An antibody Fv against Takifugu cystatin-B

The target is cystatin-B (stefin-B) from Takifugu, a member of a family of cysteine protease inhibitors.

Target sequence: METATVCVCGGWSDTMKATEEIQAKCDQLKHVIEAAEKKAFKVFKAVAYRDQIVCGTNYIVKIFVGQDLFFHVMFVETPSADGWLLLTSVIQKKDEDPLVPV

Starting heavy and light variable domains: VH: EVQLQQSGPELVKPGASVKMSCKASGYTFTGYKMHWVKQKPGQGLEWIGYINPYSGSTKYNEKFKGKATLTSDKSSSTAYMELSSLTSEDSAVYYCARGGEDWYWGQGTLVTVSA VL: DIVMTQSPATLSVTPGDRVSLSCRASQSIGSYLHWYRQKSHESPRLLIKYASSLQSGIPSRFSGSGSGSDFTLSINSVEPEDVGVYYCQNDYSTPITFGSGTKLEIK

Here is the predicted structure of the unmutated complex.
């Protein structure tokens, strides 16, 4: 039996301001997030995030969707050369809620 | 259903350029990177690069930098590849492929470079 | 660049035979390896993703194994429709690279 590569889970980063790169990743998942929430978002702005580097990278992102509404979205950026993204959680939250990975 | 419809065959002269297209349907175009792959007649597959259609960002195989230029148009869900300074070594079938967890391939565009 | 080495180059078989195709990476790629079949005059078709996961719609006679640098595609009972060239694909790092292919023929 071949042993799979074991990735050591790094700690989660502090909360950081979202960058254009983070916004772009969220936008790749927008259609999946909208399907999960059964909504069409006119405003879809990543405002803050944390990451965790493992085999690939885990993200939790605070996304502003207008009218004081926020979502905490978790996804994985896979270690594939393509770097495709896998959505793992979408939860509606308040602006003051801390980014807590689930 | 994911479908990638590529433009028709091209017969071109050495030194010219050619631009081919790959029209996507059946999925959210901007949610997946579009890859391009070269296959010379009777030979294997060479990865050219990809474009992220949301941002326009690209990644190229070093071998094809300066030869291939990848672009896309969100409004028409179409990816493009332009090949410049054509030589006989550029004669091949060129595939577009949608990446992600699953890979879906277009039917290919034949480019023939002949004097 | 990661070099993908496939063997044998050509495999001539009788329908019903069990066959194994080999793919070796020049360095570890974990399980980030895909297998394709390309029939004459067609585009490549994904058979096995991530070394061992059978793609939806692919017959169960196909299976994949291996991780790290040594990978195997198995067909437990070859059918005439399986004629074509089989390619492995490194999907661990850019540039994405393919093996040179194994041509499967019915004799």
């Amino acid at each position: 039996m071949e042993t799979a590569t074991v990735c050591v889970c790094g700690g989660w980063s502090d909360t950081m301001k979202a960058t254009e790169e983070i916004q772009a990743k969220c936008d790749q998942l927008k259609h999946v997030i909208e399907a999960a929430e059964k909504k069409a978002f006119k405003v879809f702005k990543a405002v803050a995030y944390r990451d965790q580097i493992v085999c690939g990278t885990n993200y939790i992102v605070k996304i502003f969707v207008g009218q004081d509404l926020f979502f905490h979205v978790m996804f994985v950026e896979t270690p594939s050369a393509d770097g495709w993204l896998l959505l793992t959680s979408v939860i509606q939250k308040k602006d003051e809620d801390p980014l807590v990975p689930v | 259903e994911v479908q990638l419809q590529q433009s028709g065959p091209e017969l071109v002269k050495p030194g010219a350029s050619v631009k081919m297209s790959c029209k996507a349907s059946g999925y959210t175009f901007t949610g997946y990177k579009m890859h391009w792959v070269k296959q010379k007649p009777g030979q294997g597959l060479e990865w050219i690069g990809y474009i992220n259609p949301y941002s326009g960002s690209t990644k190229y195989n070093e071998k094809f930098k300066g030869k291939a230029t990848l672009t896309s148009d969100k409004s028409s869900s179409t990816a493009y590849m332009e090949l410049s300074s054509l030589t006989s070594e550029d004669s091949a079938v060129y595939y577009c492929a949608r990446g992600g967890e699953d890979w879906y391939w277009g039917q290919g565009t034949l480019v023939t470079v002949s004097a | 660049d990661i070099v993908m080495t496939q063997s044998p180059a050509t495999l001539s078989v009788t329908p019903g035979d069990r066959v194994s195709l080999s793919c070796r990476a020049s360095q570890s790629i974990g399980s980030y390896l895909h297998w394709y079949r390309q029939k004459s005059h067609e585009s490549p078709r994904l058979l096995i993703k991530y070394a061992s996961s059978l793609q939806s719609g692919i017959p169960s006679r196909f299976s994949g194994s291996g991780s790290g640098s040594d990978f195997t595609l198995s067909i437990n009972s070859v059918e005439p429709e399986d004629v074509g060239v089989y390619y492995c694909q490194n999907d661990y790092s850019t540039p994405i690279t393919f093996g040179s292919g194994t041509k499967l023929e019915i004799k």

Residues are numbered sequentially along each chain, not by an antibody scheme. All structures here are predictions, and every outcome is computed from them rather than measured.

The starting design sits across a target loop, P79 to W84, and a helix carrying D27, Q28 and H31. Target D82 takes hydrogen bonds from heavy H35 and the heavy G100 backbone, while its own backbone bonds to heavy K33. Light D91 hydrogen-bonds to the backbone of target A81, with light I96 resting against that alanine. Light Y32 covers target P79 and S80. Target W84 lies against heavy E101 and light Y50, which also hydrogen-bonds to it. On the helix, heavy T28 meets H31 and heavy Y54 bonds to D27. This design is the first baseline, and a mutant replaces it only by scoring above it.

The first mutant is light Q55H+D91G. Q55 has no steady target contact, while D91 holds the backbone of target A81. It scores far below the baseline, and no reliable pose emerges. Glycine may loosen the light loop that meets A81, though the two swaps cannot be separated.

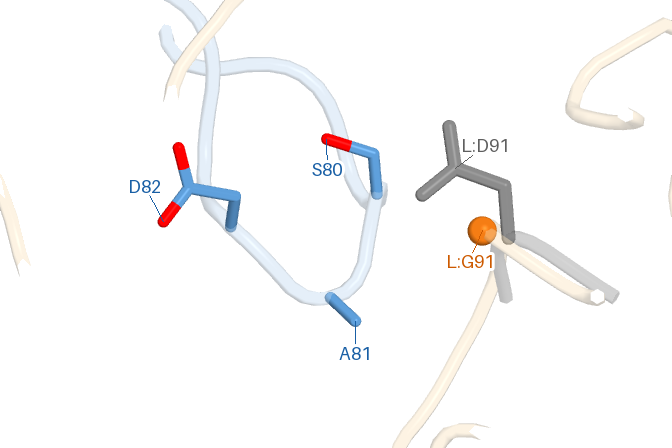
Light D91G beside target S80, A81 and D82, with the old side chain in gray, the new in orange and target residues in blue. Each close-up shows one of several predicted models, with close polar atoms joined by dashes; the text goes by what most predictions agree on, which may be fewer bonds.

Heavy H35E + light I96E changes the histidine bonded to target D82 and the isoleucine against target A81. The pair is expected to reduce affinity sharply, and the binder cannot be placed with confidence. Two new carboxylates near an aspartate and an alanine plausibly bring repulsion and poorly solvated charge.

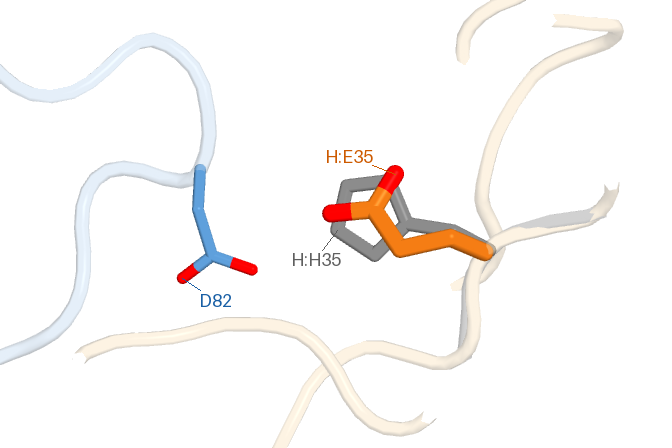
Heavy H35E near target D82, with the mutant laid onto the baseline pose.

In heavy G99R + light Y32I, the glycine only grazes target D82, and the tyrosine covers target P79 and S80. This scores below the baseline. R99 forms a salt bridge with D82, bonds to S80 and leans on W84, while I32 keeps only P79. The pose shifts, bringing heavy Y50 against D82 and light Y50 against P79. Three hydrogen bonds disappear: heavy Y54 to D27, heavy G100 to D82 and light Y50 to W84. An attractive salt bridge apparently does not repay the disruption around it.

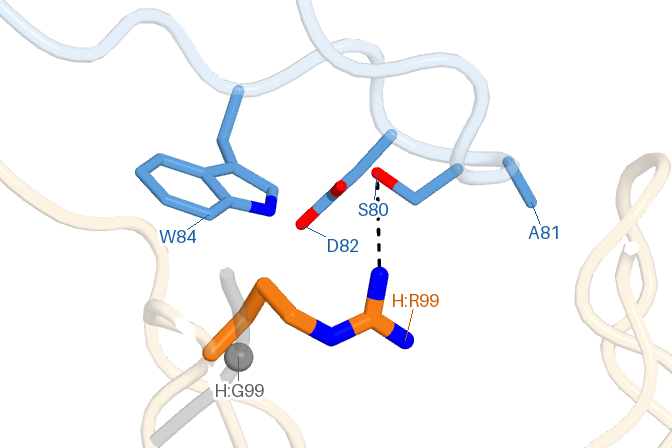
Heavy G99R with target S80, A81, D82 and W84, the old binder laid onto the new pose.

Heavy G100Q+E101Y alters the glycine whose backbone bonds to target D82 and the glutamate beside target W84. The result falls far below the baseline, with no trustworthy pose. The turn may need glycine's flexibility, or may lack room for two large side chains.

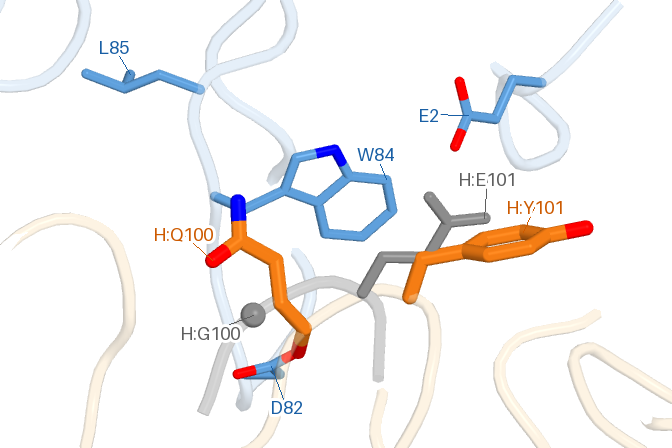
Heavy G100Q and E101Y with target E2, D82, W84 and L85.

Next is heavy T28E + light Y32F, at the residues touching target H31 and target P79 and S80, respectively. It scores level with the baseline. Both contacts persist, suggesting that the ring at light 32 can do its job without a hydroxyl.

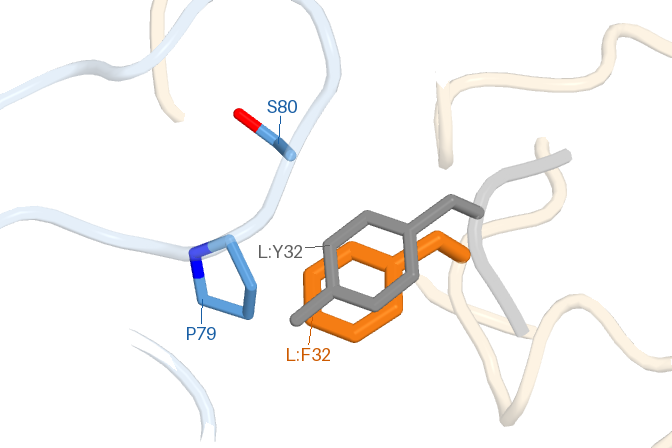
Light Y32F with target P79 and S80.

Heavy E101R reverses the charge next to target W84. Predicted affinity is essentially unchanged. Arginine lies against the tryptophan as glutamate did, so this contact probably depends on the side chain's carbon atoms more than its charge.

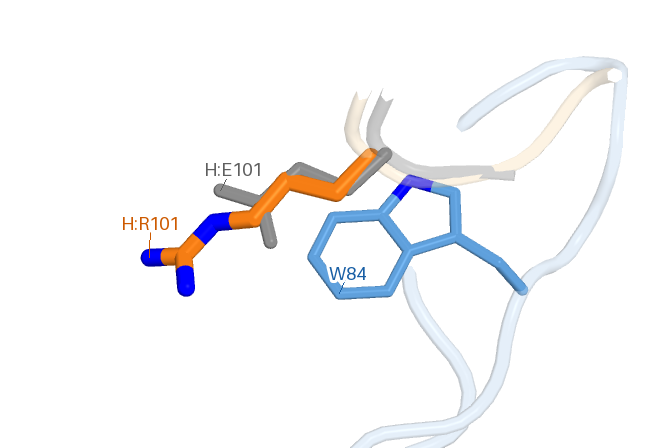
Heavy E101R with target W84.

Heavy T28Y+Y50W enlarges the residue on target H31 and one that brushes target A81. The mutant ties with the baseline. Y28 still meets H31 and W50 still hardly reaches A81, so the extra bulk seems to find little new surface.

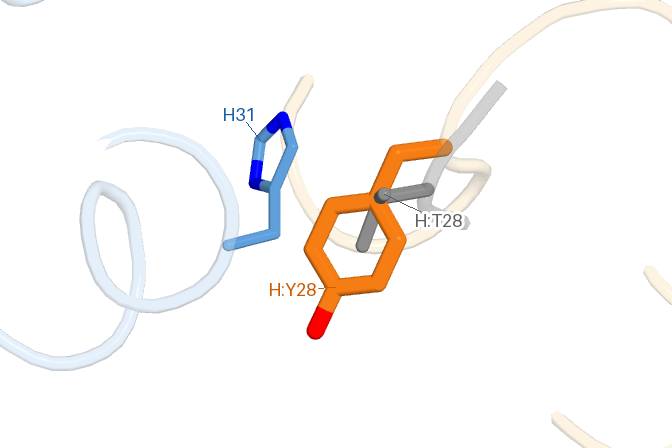
Heavy T28Y with target H31.

Heavy Y32T+E101L replaces a tyrosine in faint contact with target H31 and the glutamate on target W84. A large drop in affinity is predicted, and no dependable pose remains. The contacts do not explain this. Heavy Y32 might support its own loop, but the leucine could also be responsible.

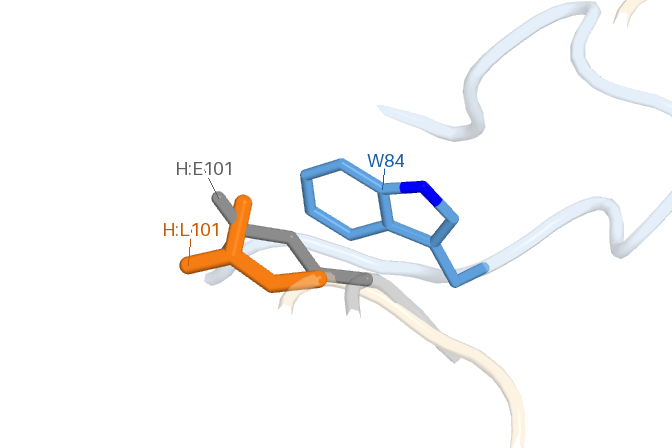
Heavy E101L with target W84.

Heavy T28F changes only the threonine against target H31. It scores about the same as the baseline. Phenylalanine keeps the contact, as glutamate and tyrosine did, which suggests a tolerant edge position.

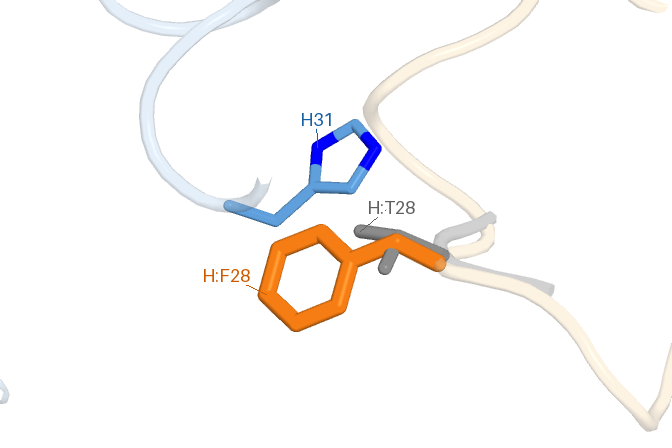
Heavy T28F with target H31.

Light T94L replaces a threonine that just reaches target A81. No real change in affinity is expected. Leucine does settle against the alanine, but covering so small a side chain may be worth little alone. The starting design remains the baseline.

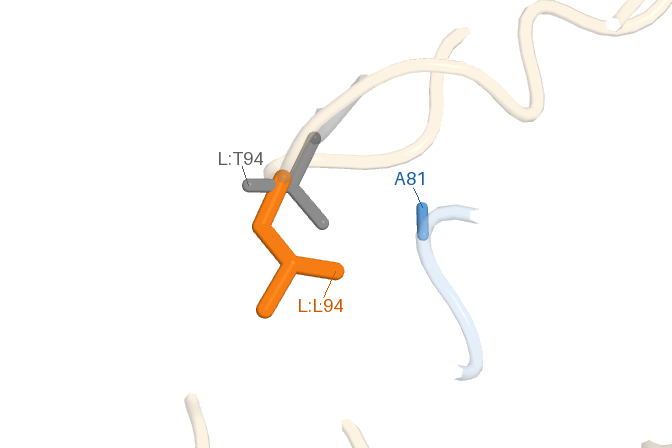
Light T94L with target A81.

Heavy N52L + light T94L combines that swap with one at an asparagine skimming target Q28. This scores above the baseline, and both swaps are carried forward. L52 now rests on Q28 and L94 on A81. Since T94L alone was neutral, N52L likely makes the difference, perhaps by covering the carbon stem of the glutamine, though it may need L94 alongside it.

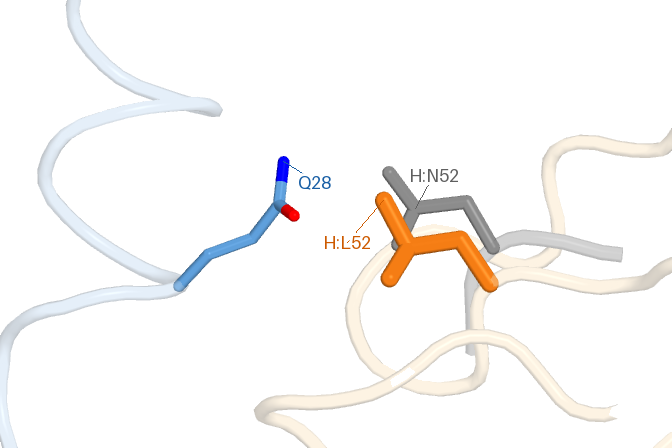
Heavy N52L with target Q28.

On the new baseline, heavy T28L+G99W changes the contact with target H31 and the glycine grazing target D82. It scores far below the baseline and yields no credible pose. Position 28 has accepted varied side chains, so crowding by tryptophan is the likelier cause. That would fit the shift seen with arginine at 99, although neither swap is isolated.

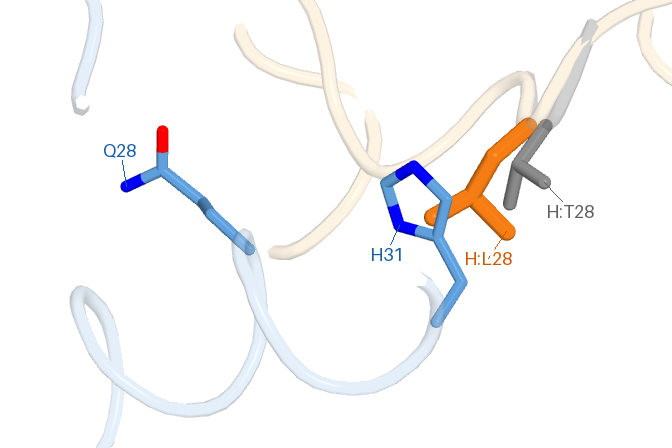
Heavy T28L with target Q28 and H31, the mutant laid onto the baseline pose.

Heavy Y50H + light Y92V replaces two tyrosines with glancing contacts, the first to target A81 and the second to target P79, S80 and A81. Affinity is expected to fall steeply. H50 has no steady contact and V92 loses S80, while heavy Y54 gains a contact with target A24. These modest changes hardly account for the drop; the rings may help shape the binding site.

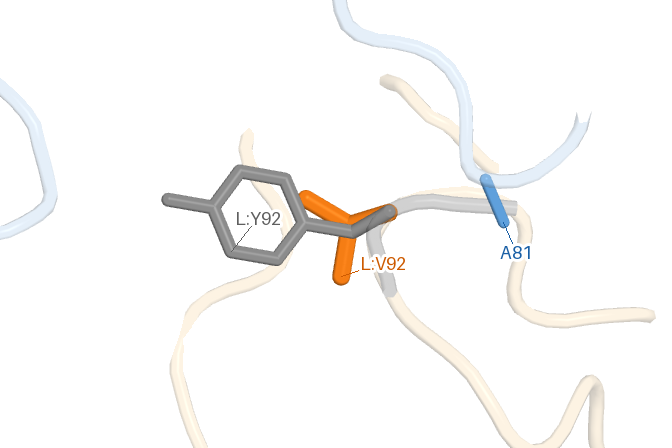
Light Y92V with target A81.

Heavy Y54V+E101P changes the tyrosine, which in this baseline lies against target D27 without a hydrogen bond, and the glutamate on target W84. The pair scores on a par with the baseline and is not kept. V54 and P101 retain those contacts. The heavy G31 backbone gains a hydrogen bond to target Q28, while light D91 loses contact with target S80, so a gain and a loss may cancel.

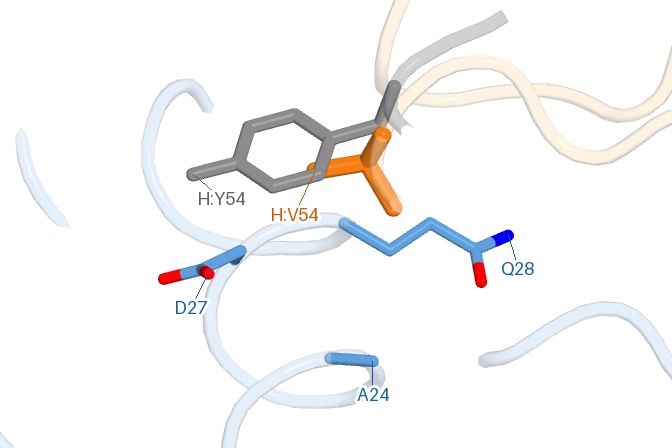
Heavy Y54V with target A24, D27 and Q28.

Heavy Y54V alone shrinks the residue on target D27 and leaves E101 in place. It is expected to enhance affinity and becomes the baseline. Valine keeps the D27 contact, and the bond from heavy G31 to target Q28 appears again. The smaller side chain probably lets the heavy loops settle better against the helix. The comparison also implies that E101P offset this benefit in the previous mutant.

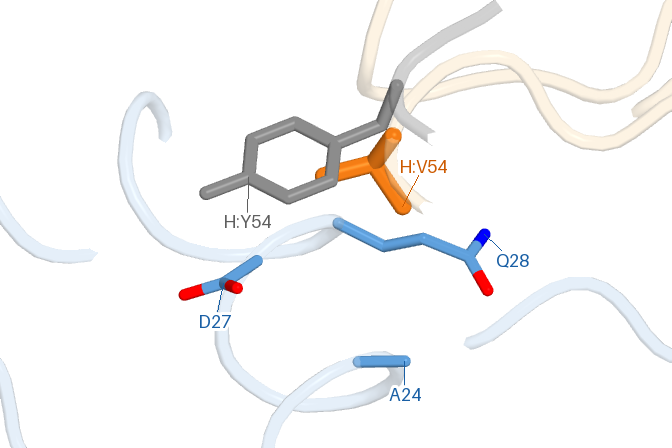
Heavy Y54V, as a single swap, with target A24, D27 and Q28.

The best design is therefore heavy N52L+Y54V + light T94L. It scores far above the start, and its predicted interface is moderately confident.

Final sequences: VH: EVQLQQSGPELVKPGASVKMSCKASGYTFTGYKMHWVKQKPGQGLEWIGYILPVSGSTKYNEKFKGKATLTSDKSSSTAYMELSSLTSEDSAVYYCARGGEDWYWGQGTLVTVSA VL: DIVMTQSPATLSVTPGDRVSLSCRASQSIGSYLHWYRQKSHESPRLLIKYASSLQSGIPSRFSGSGSGSDFTLSINSVEPEDVGVYYCQNDYSLPITFGSGTKLEIK

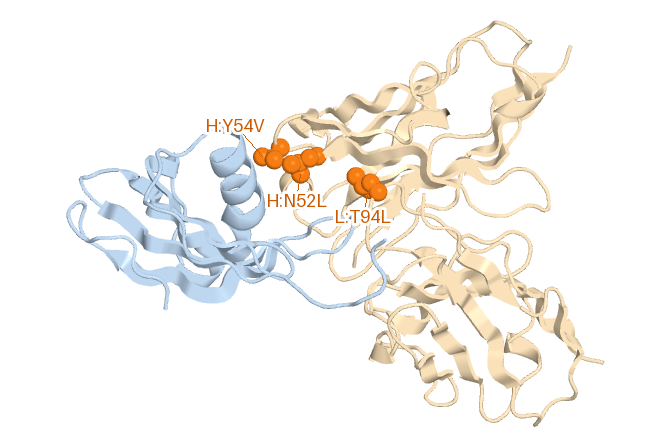
The final complex, with the target in pale blue, the binder in pale orange and changed side chains as orange spheres.

The predictions favor keeping the polar grip on the target loop: heavy K33, H35 and G100 around D82, and light D91 on the A81 and D82 backbone. They favor nonpolar cover for A81 from light I96, with leucine accepted at light 94, an aromatic at light 32 over P79 and S80, and light Y50 on W84. Heavy 101 can be glutamate or arginine, and heavy 28 is permissive.

The predicted gains come at the helix, from aliphatic side chains: leucine at heavy 52 on Q28 and valine at heavy 54 on D27. The changes to avoid were all made in pairs, so individual blame is uncertain. They are added acids near A81 and D82, bulk at heavy G99 or G100, glycine at light 91, proline at heavy 101, and smaller replacements for heavy Y32, heavy Y50 or light Y92.